The target is a YbaK/aminoacyl-tRNA synthetase-associated domain-containing protein from Enterococcaceae.

Target sequence: MLEQAKVAGTVILNQEDGHKKFLVKKISNQVELVMADIDSEYTSLACILNEFRDEVHLNTKDMDLVELTNVNIGKDKMPLFVFSLEEEKDNLNLDTDIFFWEEPAILREVLQNFQISGVPYLT

Starting minibinder sequence: SLRNLSLREQRRILQRFAEESSPAGKNEVYARLAARSGRTAEEVRRMFNDDPAAFRRLAAETGGFDLLAQV

Predicted structure:
Amino acid sequence: MLEQAKVAGTVILNQEDGHKKFLVKKISNQVELVMADIDSEYTSLACILNEFRDEVHLNTKDMDLVELTNVNIGKDKMPLFVFSLEEEKDNLNLDTDIFFWEEPAILREVLQNFQISGVPYLT
Amino acid sequence: SLRNLSLREQRRILQRFAEESSPAGKNEVYARLAARSGRTAEEVRRMFNDDPAAFRRLAAETGGFDLLAQV
């Protein structure tokens, strides 16, 4: 075994004033997409939903899948799932120290830092 | 038939399928899609994990969203 198959995801938080924020992971002063290992017994989509539920503590029943595609990170290809979520009091402040809602510019920077190619921007 | 689904409806069915279907139910859907498309069930299963956009298109082209919605 050389590498673990992975899946990437993010969530668009639709705020009441019409602005949007994006779910990111911040570790060691780096900002990344949320990622999960793909367990051979589950779909990649289920794996990333489980990550959002179990580690980010989002109610995945409130989320709608809005994009399914792939990203290229270096030579590796990884599925990417994007969801939308409406802002509520209980999802605005994440009770973690590594997951955050960030401005669109931060997501664009993440996509550039991953050296992602062949994937349209989320807009 | 569910052949005239919008992309939004297709994505909703895929999300529910991923969340709710049992491993056995998933495998049955893969086998039926494989039969409709001249692929093996394993090829279809790997497609969902490796290229989900291709899987969605396959399901749409084969009328497979009927099968996926039976969660």

All structures and binding effects described here are computed predictions, and none has been measured in an experiment.

## Round 1: Arg8Lys

Arg8Lys in the binder is a probable wash for predicted binding. The comparison is always with the reference, the best design so far, which here is the starting sequence. Arg8, in helix 1, only grazes the target's Asp64, and lysine makes no lasting contact. Elsewhere, binder Gln15 gains packing against target Phe83, and binder Glu19 a hydrogen bond to target Thr60, without evident benefit. The swap keeps the positive charge and gives up little contact, which may be why it is tolerated. The reference keeps Arg8.

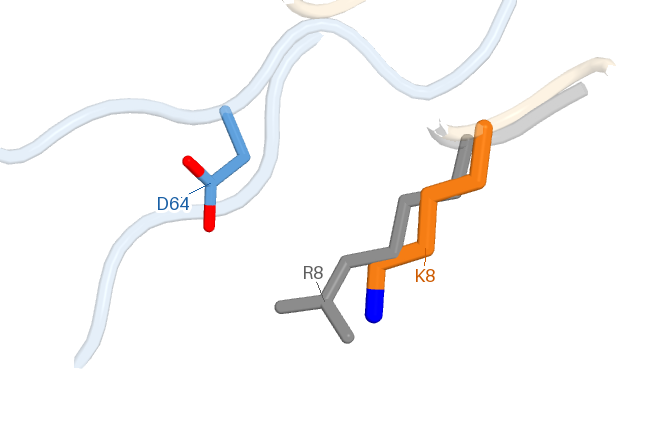
Arg8Lys beside target Asp64, with the old side chain in gray, the new one in orange and the target in blue. Dashes in these pictures mark polar contacts in a single prediction; the text follows the consensus of the predictions, so the two can differ.

## Round 2: Ala18Val + Phe48His

Ala18Val + Phe48His probably impairs binding, according to the prediction. Ala18, in helix 1, rests against the target's Leu45 and Ala46, while Phe48, in helix 3, lies on its Thr43 and Leu45. The variant cannot be placed reliably on the target. Branched valine may crowd a close fit, or polar histidine may cover the leucine less well than phenylalanine, but the two effects cannot be separated. Neither mutation is kept.

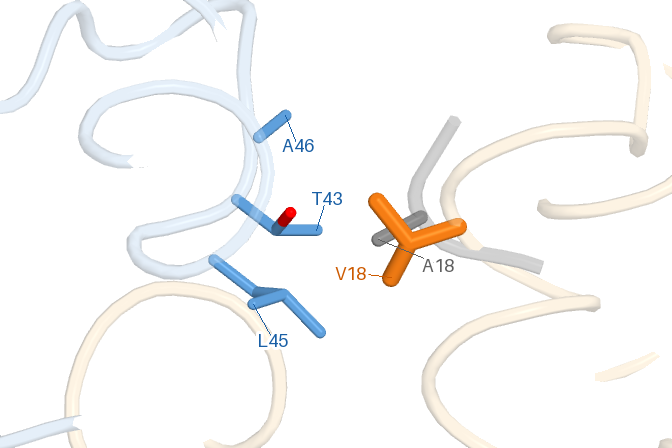
Ala18Val with target Thr43, Leu45 and Ala46.

## Round 3: Pro52Tyr

If Pro52Tyr is introduced, binding is predicted to weaken sharply. Pro52, in helix 4, nestles against the target's Leu68, Pro79 and Phe81, a nonpolar patch that suits its compact ring. With tyrosine, no dependable bound arrangement emerges. The larger side chain plausibly does not fit, and losing proline's backbone rigidity may add to the cost. Pro52 stays.

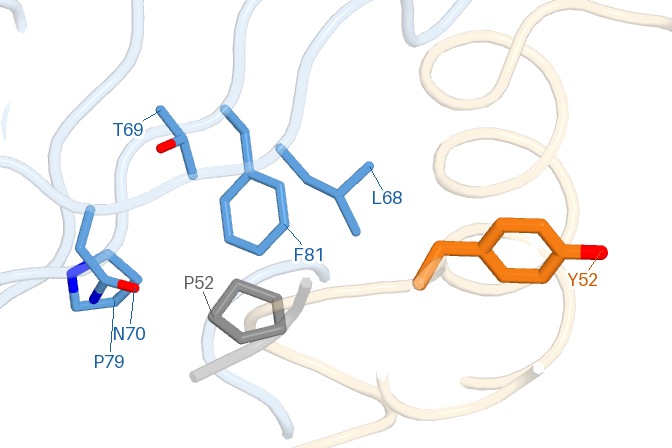
Pro52Tyr laid onto the reference pose, near target Leu68, Pro79 and Phe81.

## Round 4: Ala18Tyr

With Ala18Tyr in place, the modelled binder falls far behind the reference. Alanine needs only a methyl group to reach the target's Leu45 and Ala46, suggesting that the two helices lie close together here. A tyrosine ring would likely force them apart, although the variant's position is too uncertain to show this. Ala18 is retained.

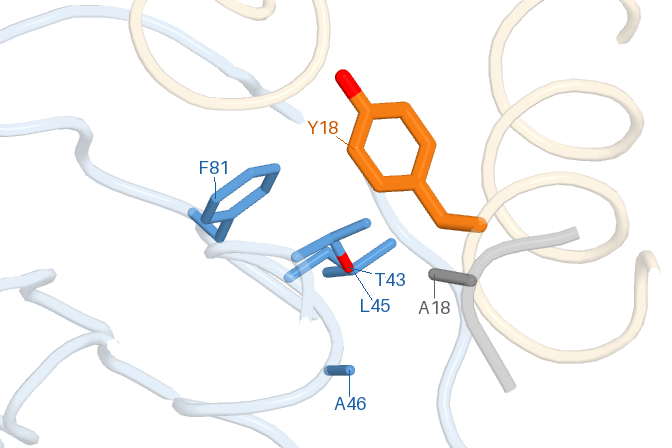
Ala18Tyr among target Thr43, Leu45, Ala46 and Phe81.

## Round 5: Asn49Glu

Asn49Glu is predicted to be a large impairment. Asn49, in helix 3, leans on the target's Thr43 and hydrogen-bonds to the backbone of its Ser44. The variant has no well-defined binding mode. Glutamate is longer and charged, and its side chain cannot donate a hydrogen bond as an amide can, so it may be a poor partner for this stretch of backbone. The mutation is dropped.

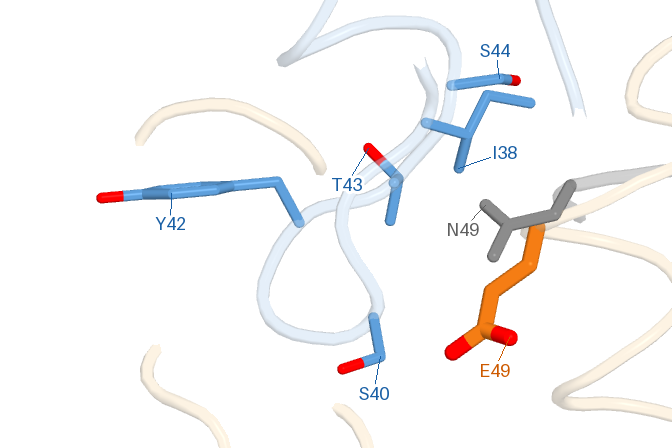
Asn49Glu near target Tyr42, Thr43 and Ser44.

## Round 6: Gln15Arg

Gln15Arg probably improves binding, by the computed comparison. Gln15, in helix 1, hydrogen-bonds to the target backbone at Met63 and Leu65. Arginine keeps the Met63 bond, trades Leu65 for the backbone of Thr60 and lies against target Leu49. Its length and several hydrogen-bond donors seem to let it reach backbone oxygens while covering a nonpolar side chain.

Elsewhere, binder Arg8 gains a salt bridge to target Asp64, and the backbone of binder Asn49 bonds to target Ser44, while binder Ala18 loses touch with target Ala46. This variant becomes the reference.

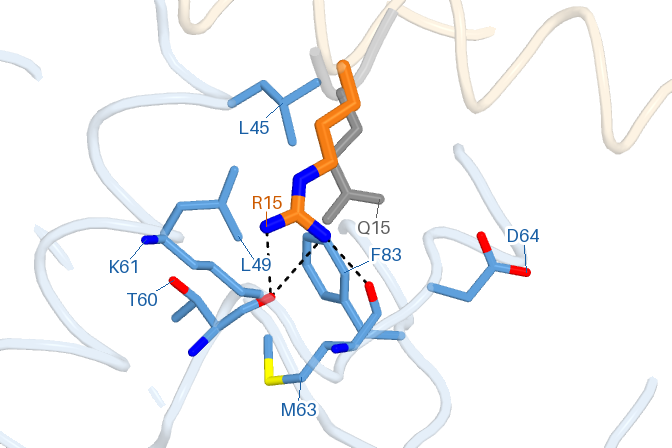
Gln15Arg with target Leu49, Thr60, Met63 and their neighbors.

## Round 7: Asp50Glu + Ala59Val

If Asp50Glu + Ala59Val is introduced, binding is expected to improve. Binder position 50, in helix 3, hydrogen-bonds to the target's Asn70 through its own backbone, whichever acid it carries. Position 59, in helix 4, has no persistent target contact before or after. The contacts do not explain the gain, and neither mutation can be credited alone. Both pass into the reference.

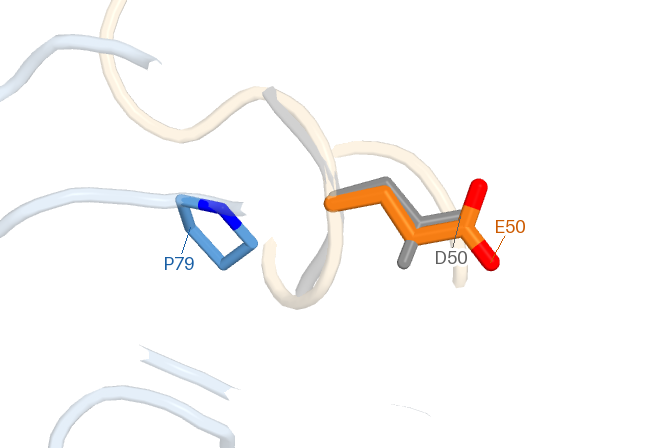
Asp50Glu near target Pro79.

## Round 8: Arg56Tyr

With Arg56Tyr in place, the binder is predicted to underperform the reference by a wide margin. Arg56, in helix 4, touches the target's Leu68 in the starting design but has no stable contact in the current reference. Tyrosine does pack against Leu68, and binder Asp51 gains a hydrogen bond to target Asn70.

However, binder Pro52 loses Leu68, Asn49 loses its bond to the target's Ser44 backbone, and the Glu50 backbone lets go of target Asn70. The ring may make its contact by shifting the binder out of register, so a new contact has to be weighed against those it displaces. Arg56 stays.

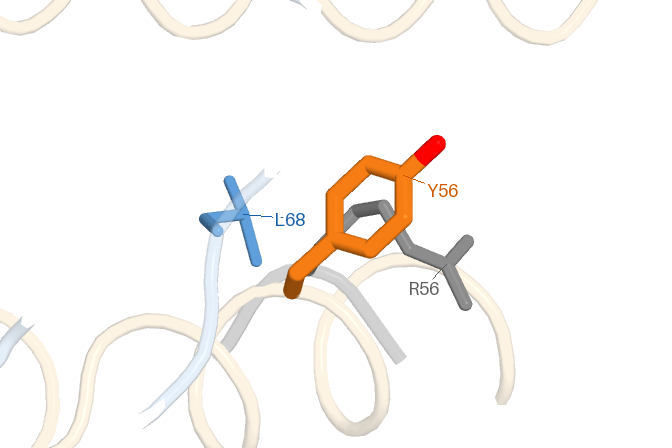
Arg56Tyr beside target Leu68.

## Round 9: Arg11His + Glu19Asp

For Arg11His + Glu19Asp, the prediction is a large impairment. Both positions are in helix 1. Arg11 hydrogen-bonds to the target's Leu65 backbone and lies along Leu65, Val66 and Leu68; histidine preserves all this and adds target Glu67. Glu19 rests on target Leu49, which the shorter aspartate hardly reaches. Reduced cover of Leu49 or loss of arginine's charge could be responsible, but the pair does not reveal which. Both mutations are discarded.

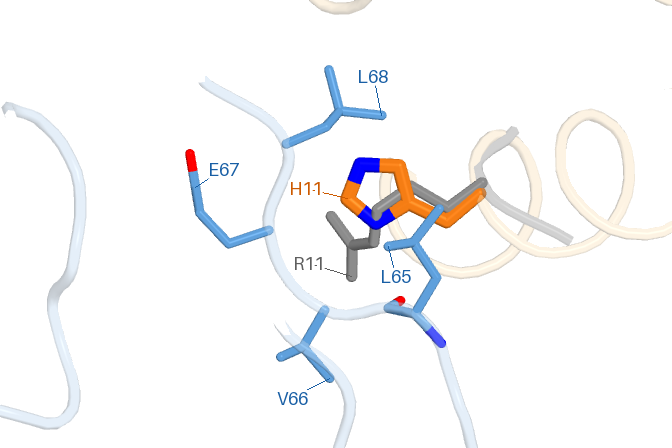
Arg11His along target Leu65, Val66, Glu67 and Leu68.

## Round 10: Arg15Gln + Asn49Ile

Arg15Gln + Asn49Ile is expected to impair binding severely. The first mutation undoes round 6, removing the arginine that reaches target Leu49, Thr60 and Met63. The second puts a branched, nonpolar side chain where asparagine bonds to the target's Ser44 backbone. No trustworthy complex results, and both changes may contribute. The reference is unchanged.

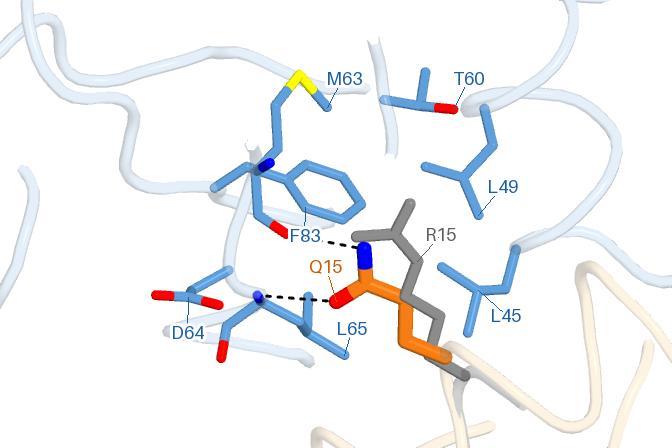
Arg15Gln with target Leu49, Thr60, Met63 and Leu65.

## Round 11: Tyr30Gly

If Tyr30Gly is introduced, predicted binding weakens greatly. Tyr30, in helix 2, merely brushes the target's Thr43, yet the glycine variant finds no convincing placement. So slight a contact hardly explains the loss. Glycine removes a large ring and is unfavorable in helices, so the damage may be to the binder's own fold. Tyr30 is kept.

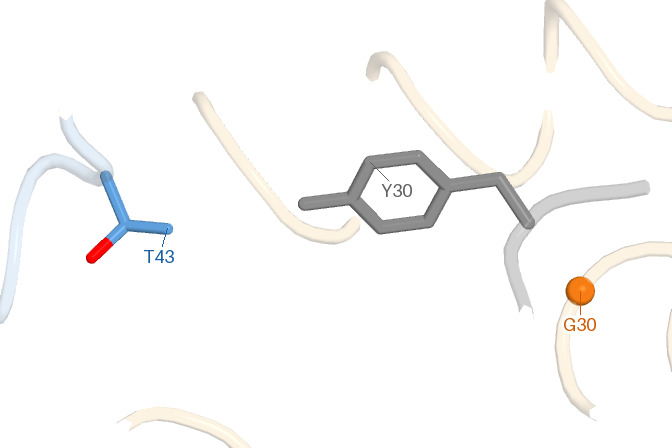
Tyr30Gly near target Thr43.

## Round 12: Ala53Thr

With Ala53Thr in place, the modelled binder appears much weaker than the reference. Ala53, in helix 4, makes only glancing contact with the target's Leu68, whereas threonine hydrogen-bonds to that residue's backbone. The added bond does not account for the decline. Threonine's branching may strain the helix or crowd the interface beside binder Pro52. Alanine remains.

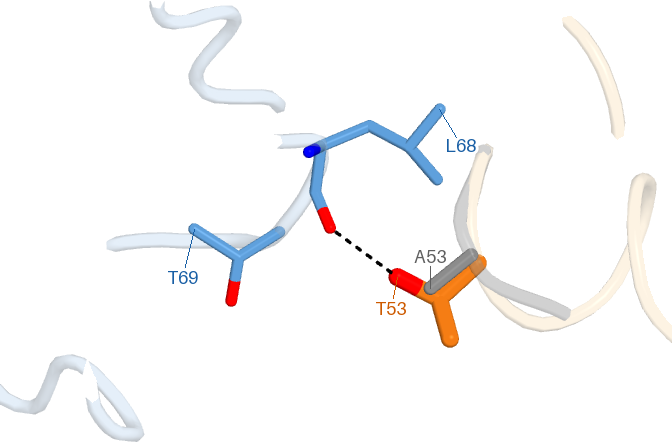
Ala53Thr beside target Leu68 and Thr69.

## Round 13: Arg15Gln + Asp51Glu

Arg15Gln + Asp51Glu is a probable impairment in the prediction. Gln15 returns to the target backbone at Met63 and Leu65 and packs against Leu65, giving up arginine's contacts with Leu49 and Thr60. Binder position 51, in the loop between helices 3 and 4, forms a salt bridge to target Lys77 with either acid. Given round 6, the reversion at 15 is the likelier cause. The pair is not carried forward.

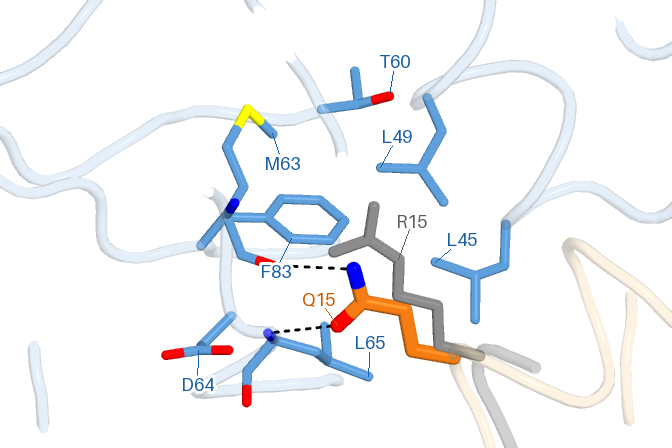
Arg15Gln among target Leu49, Thr60, Met63 and Leu65.

## Round 14: Asp51Asn

Asp51Asn is predicted to impair binding greatly. Asparagine is nearly the same size and shape as aspartate, but it is neutral and cannot form the salt bridge to the target's Lys77. Where the variant sits on the target becomes uncertain. So large an effect from so small a change suggests that the negative charge matters in this loop. The mutation is rejected.

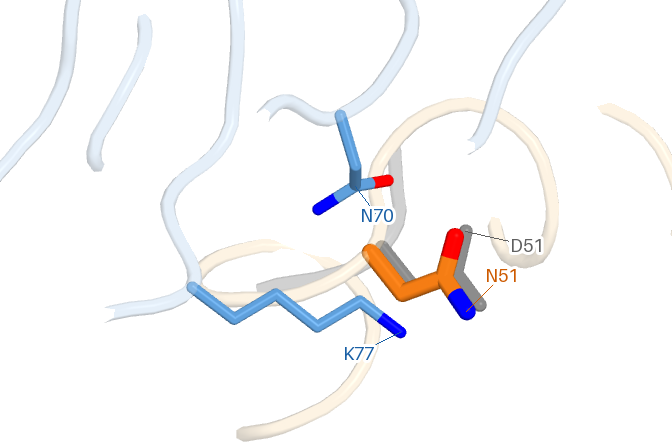
Asp51Asn with target Asn70 and Lys77.

## Round 15: Asp51Glu

If Asp51Glu is introduced alone, binding is predicted to improve. The salt bridge to the target's Lys77 is present before and after. Glutamate's extra methylene may let the charges meet with less strain, although the contacts do not establish this. The result also points to Arg15Gln as the cause of the loss in round 13, where it apparently masks a useful mutation. Glu51 joins the reference.

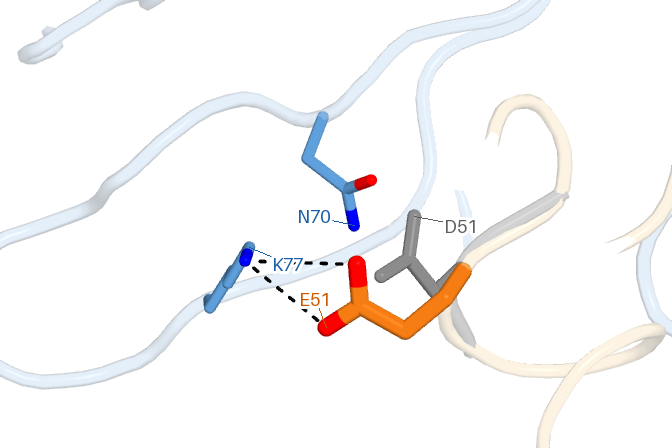
Asp51Glu with target Asn70 and Lys77.

## Round 16: Arg12Leu + Glu19Ile

With Arg12Leu + Glu19Ile in place, the binder is expected to fall far short of the reference. In helix 1, Arg12 forms a salt bridge to the target's Asp64, and Glu19 lies against its Leu49. The variant yields no reliable complex. Leucine cannot replace the charge pair, and isoleucine, though nonpolar, may have an unsuitable shape for the Leu49 contact. Either could be responsible, and neither is kept.

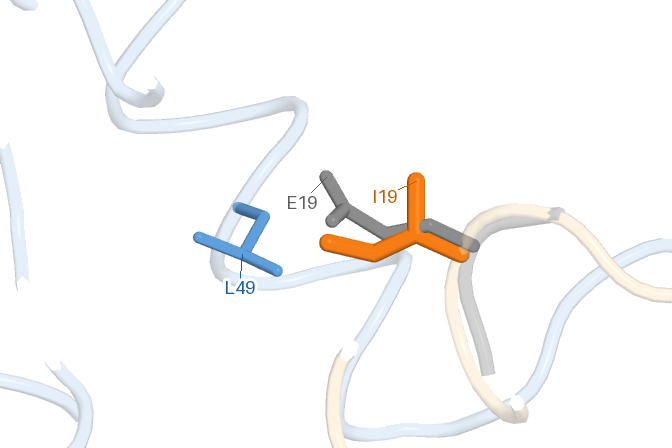
Glu19Ile laid onto the reference pose, beside target Leu49.

## Round 17: Ala18His

The computed effect of Ala18His is a large impairment. Ala18 sits against the target's Leu45 in the reference, and histidine leaves the binder without a clear docking position. Valine (in a pair), tyrosine and histidine differ in chemistry, but all are larger than alanine and all accompany losses. Lack of room is the simplest inference. Ala18 stays.

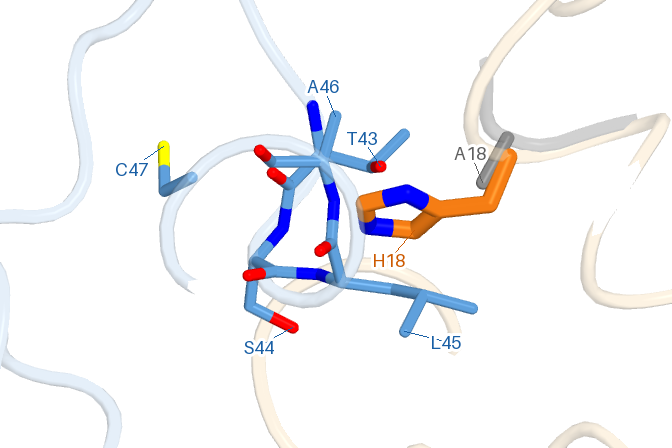
Ala18His laid onto the reference pose, near target Thr43, Leu45 and Ala46.

## Round 18: Arg11Phe

Arg11Phe probably impairs binding, as modelled. Phenylalanine retains the hydrogen bond to the target's Leu65 backbone, which must involve the binder's main chain, since the ring has no polar group. It also keeps the packing on target Leu65, Val66 and Leu68 and adds Glu67. As with histidine in round 9, the contacts do not explain the decline. Arginine's flexibility, or its charge near target Asp64 and Glu67, may suit this strand better. Arg11 is retained.

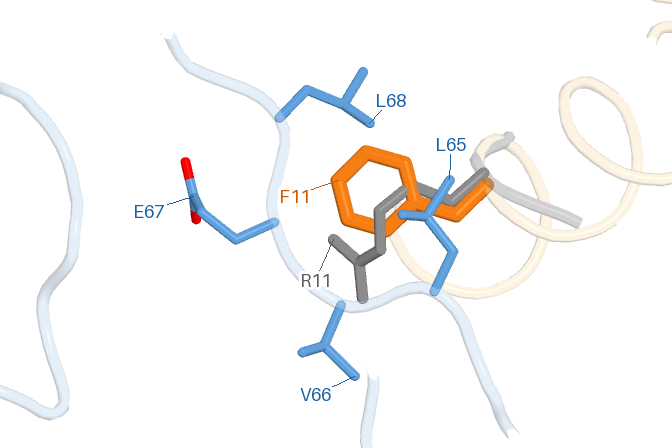
Arg11Phe along target Leu65, Val66, Glu67 and Leu68.

## The resulting design

The best design carries Gln15Arg + Asp50Glu + Asp51Glu + Ala59Val. It is predicted to bind far better than the starting design, and its interface is modelled with confidence.

Final sequence: SLRNLSLREQRRILRRFAEESSPAGKNEVYARLAARSGRTAEEVRRMFNEEPAAFRRLVAETGGFDLLAQV

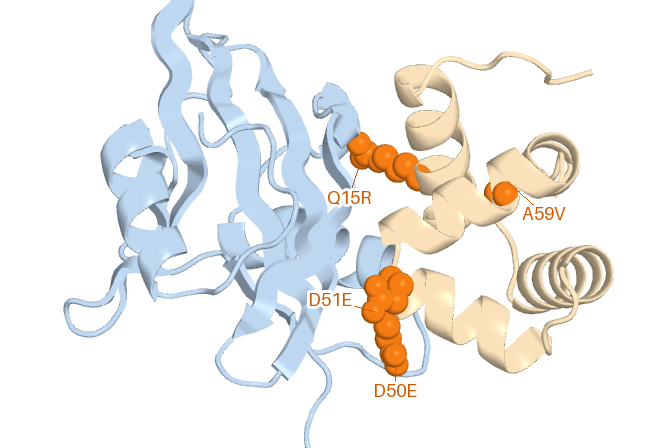
The whole final complex, with the target in pale blue, the binder in pale orange and the side chains that differ from the start as orange spheres.

## What this target wants

Along binder helix 1, the predictions favor arginines. Arg8 and Arg12 pair with target Asp64, although lysine is tolerated at 8 in the starting design. Arg11 lies along the target strand from Leu65 to Leu68, and Arg15 reaches the target backbone at Thr60 and Met63. Binder Arg15 and Glu19 together cover target Leu49, while position 18 fares best as a small alanine against target Leu45.

Around helices 3 and 4, they favor Asn49 for hydrogen bonds with target Ser44, and compact Pro52 against target Leu68, Pro79 and Phe81. Position 51 calls for a negative charge facing target Lys77, preferably glutamate. The backbone of binder Glu50 holds target Asn70, and binder Phe48, with Lys26 from helix 2, covers target Thr43.

The predictions argue against bulk at binder positions 18 and 52, threonine at 53, aromatic rings at 11 and 56, glutamate at 49, a neutral amide at 51 and glycine at 30. Several of these add a contact and still lower predicted binding, so a new contact seems worthwhile only when it leaves the surrounding fit intact.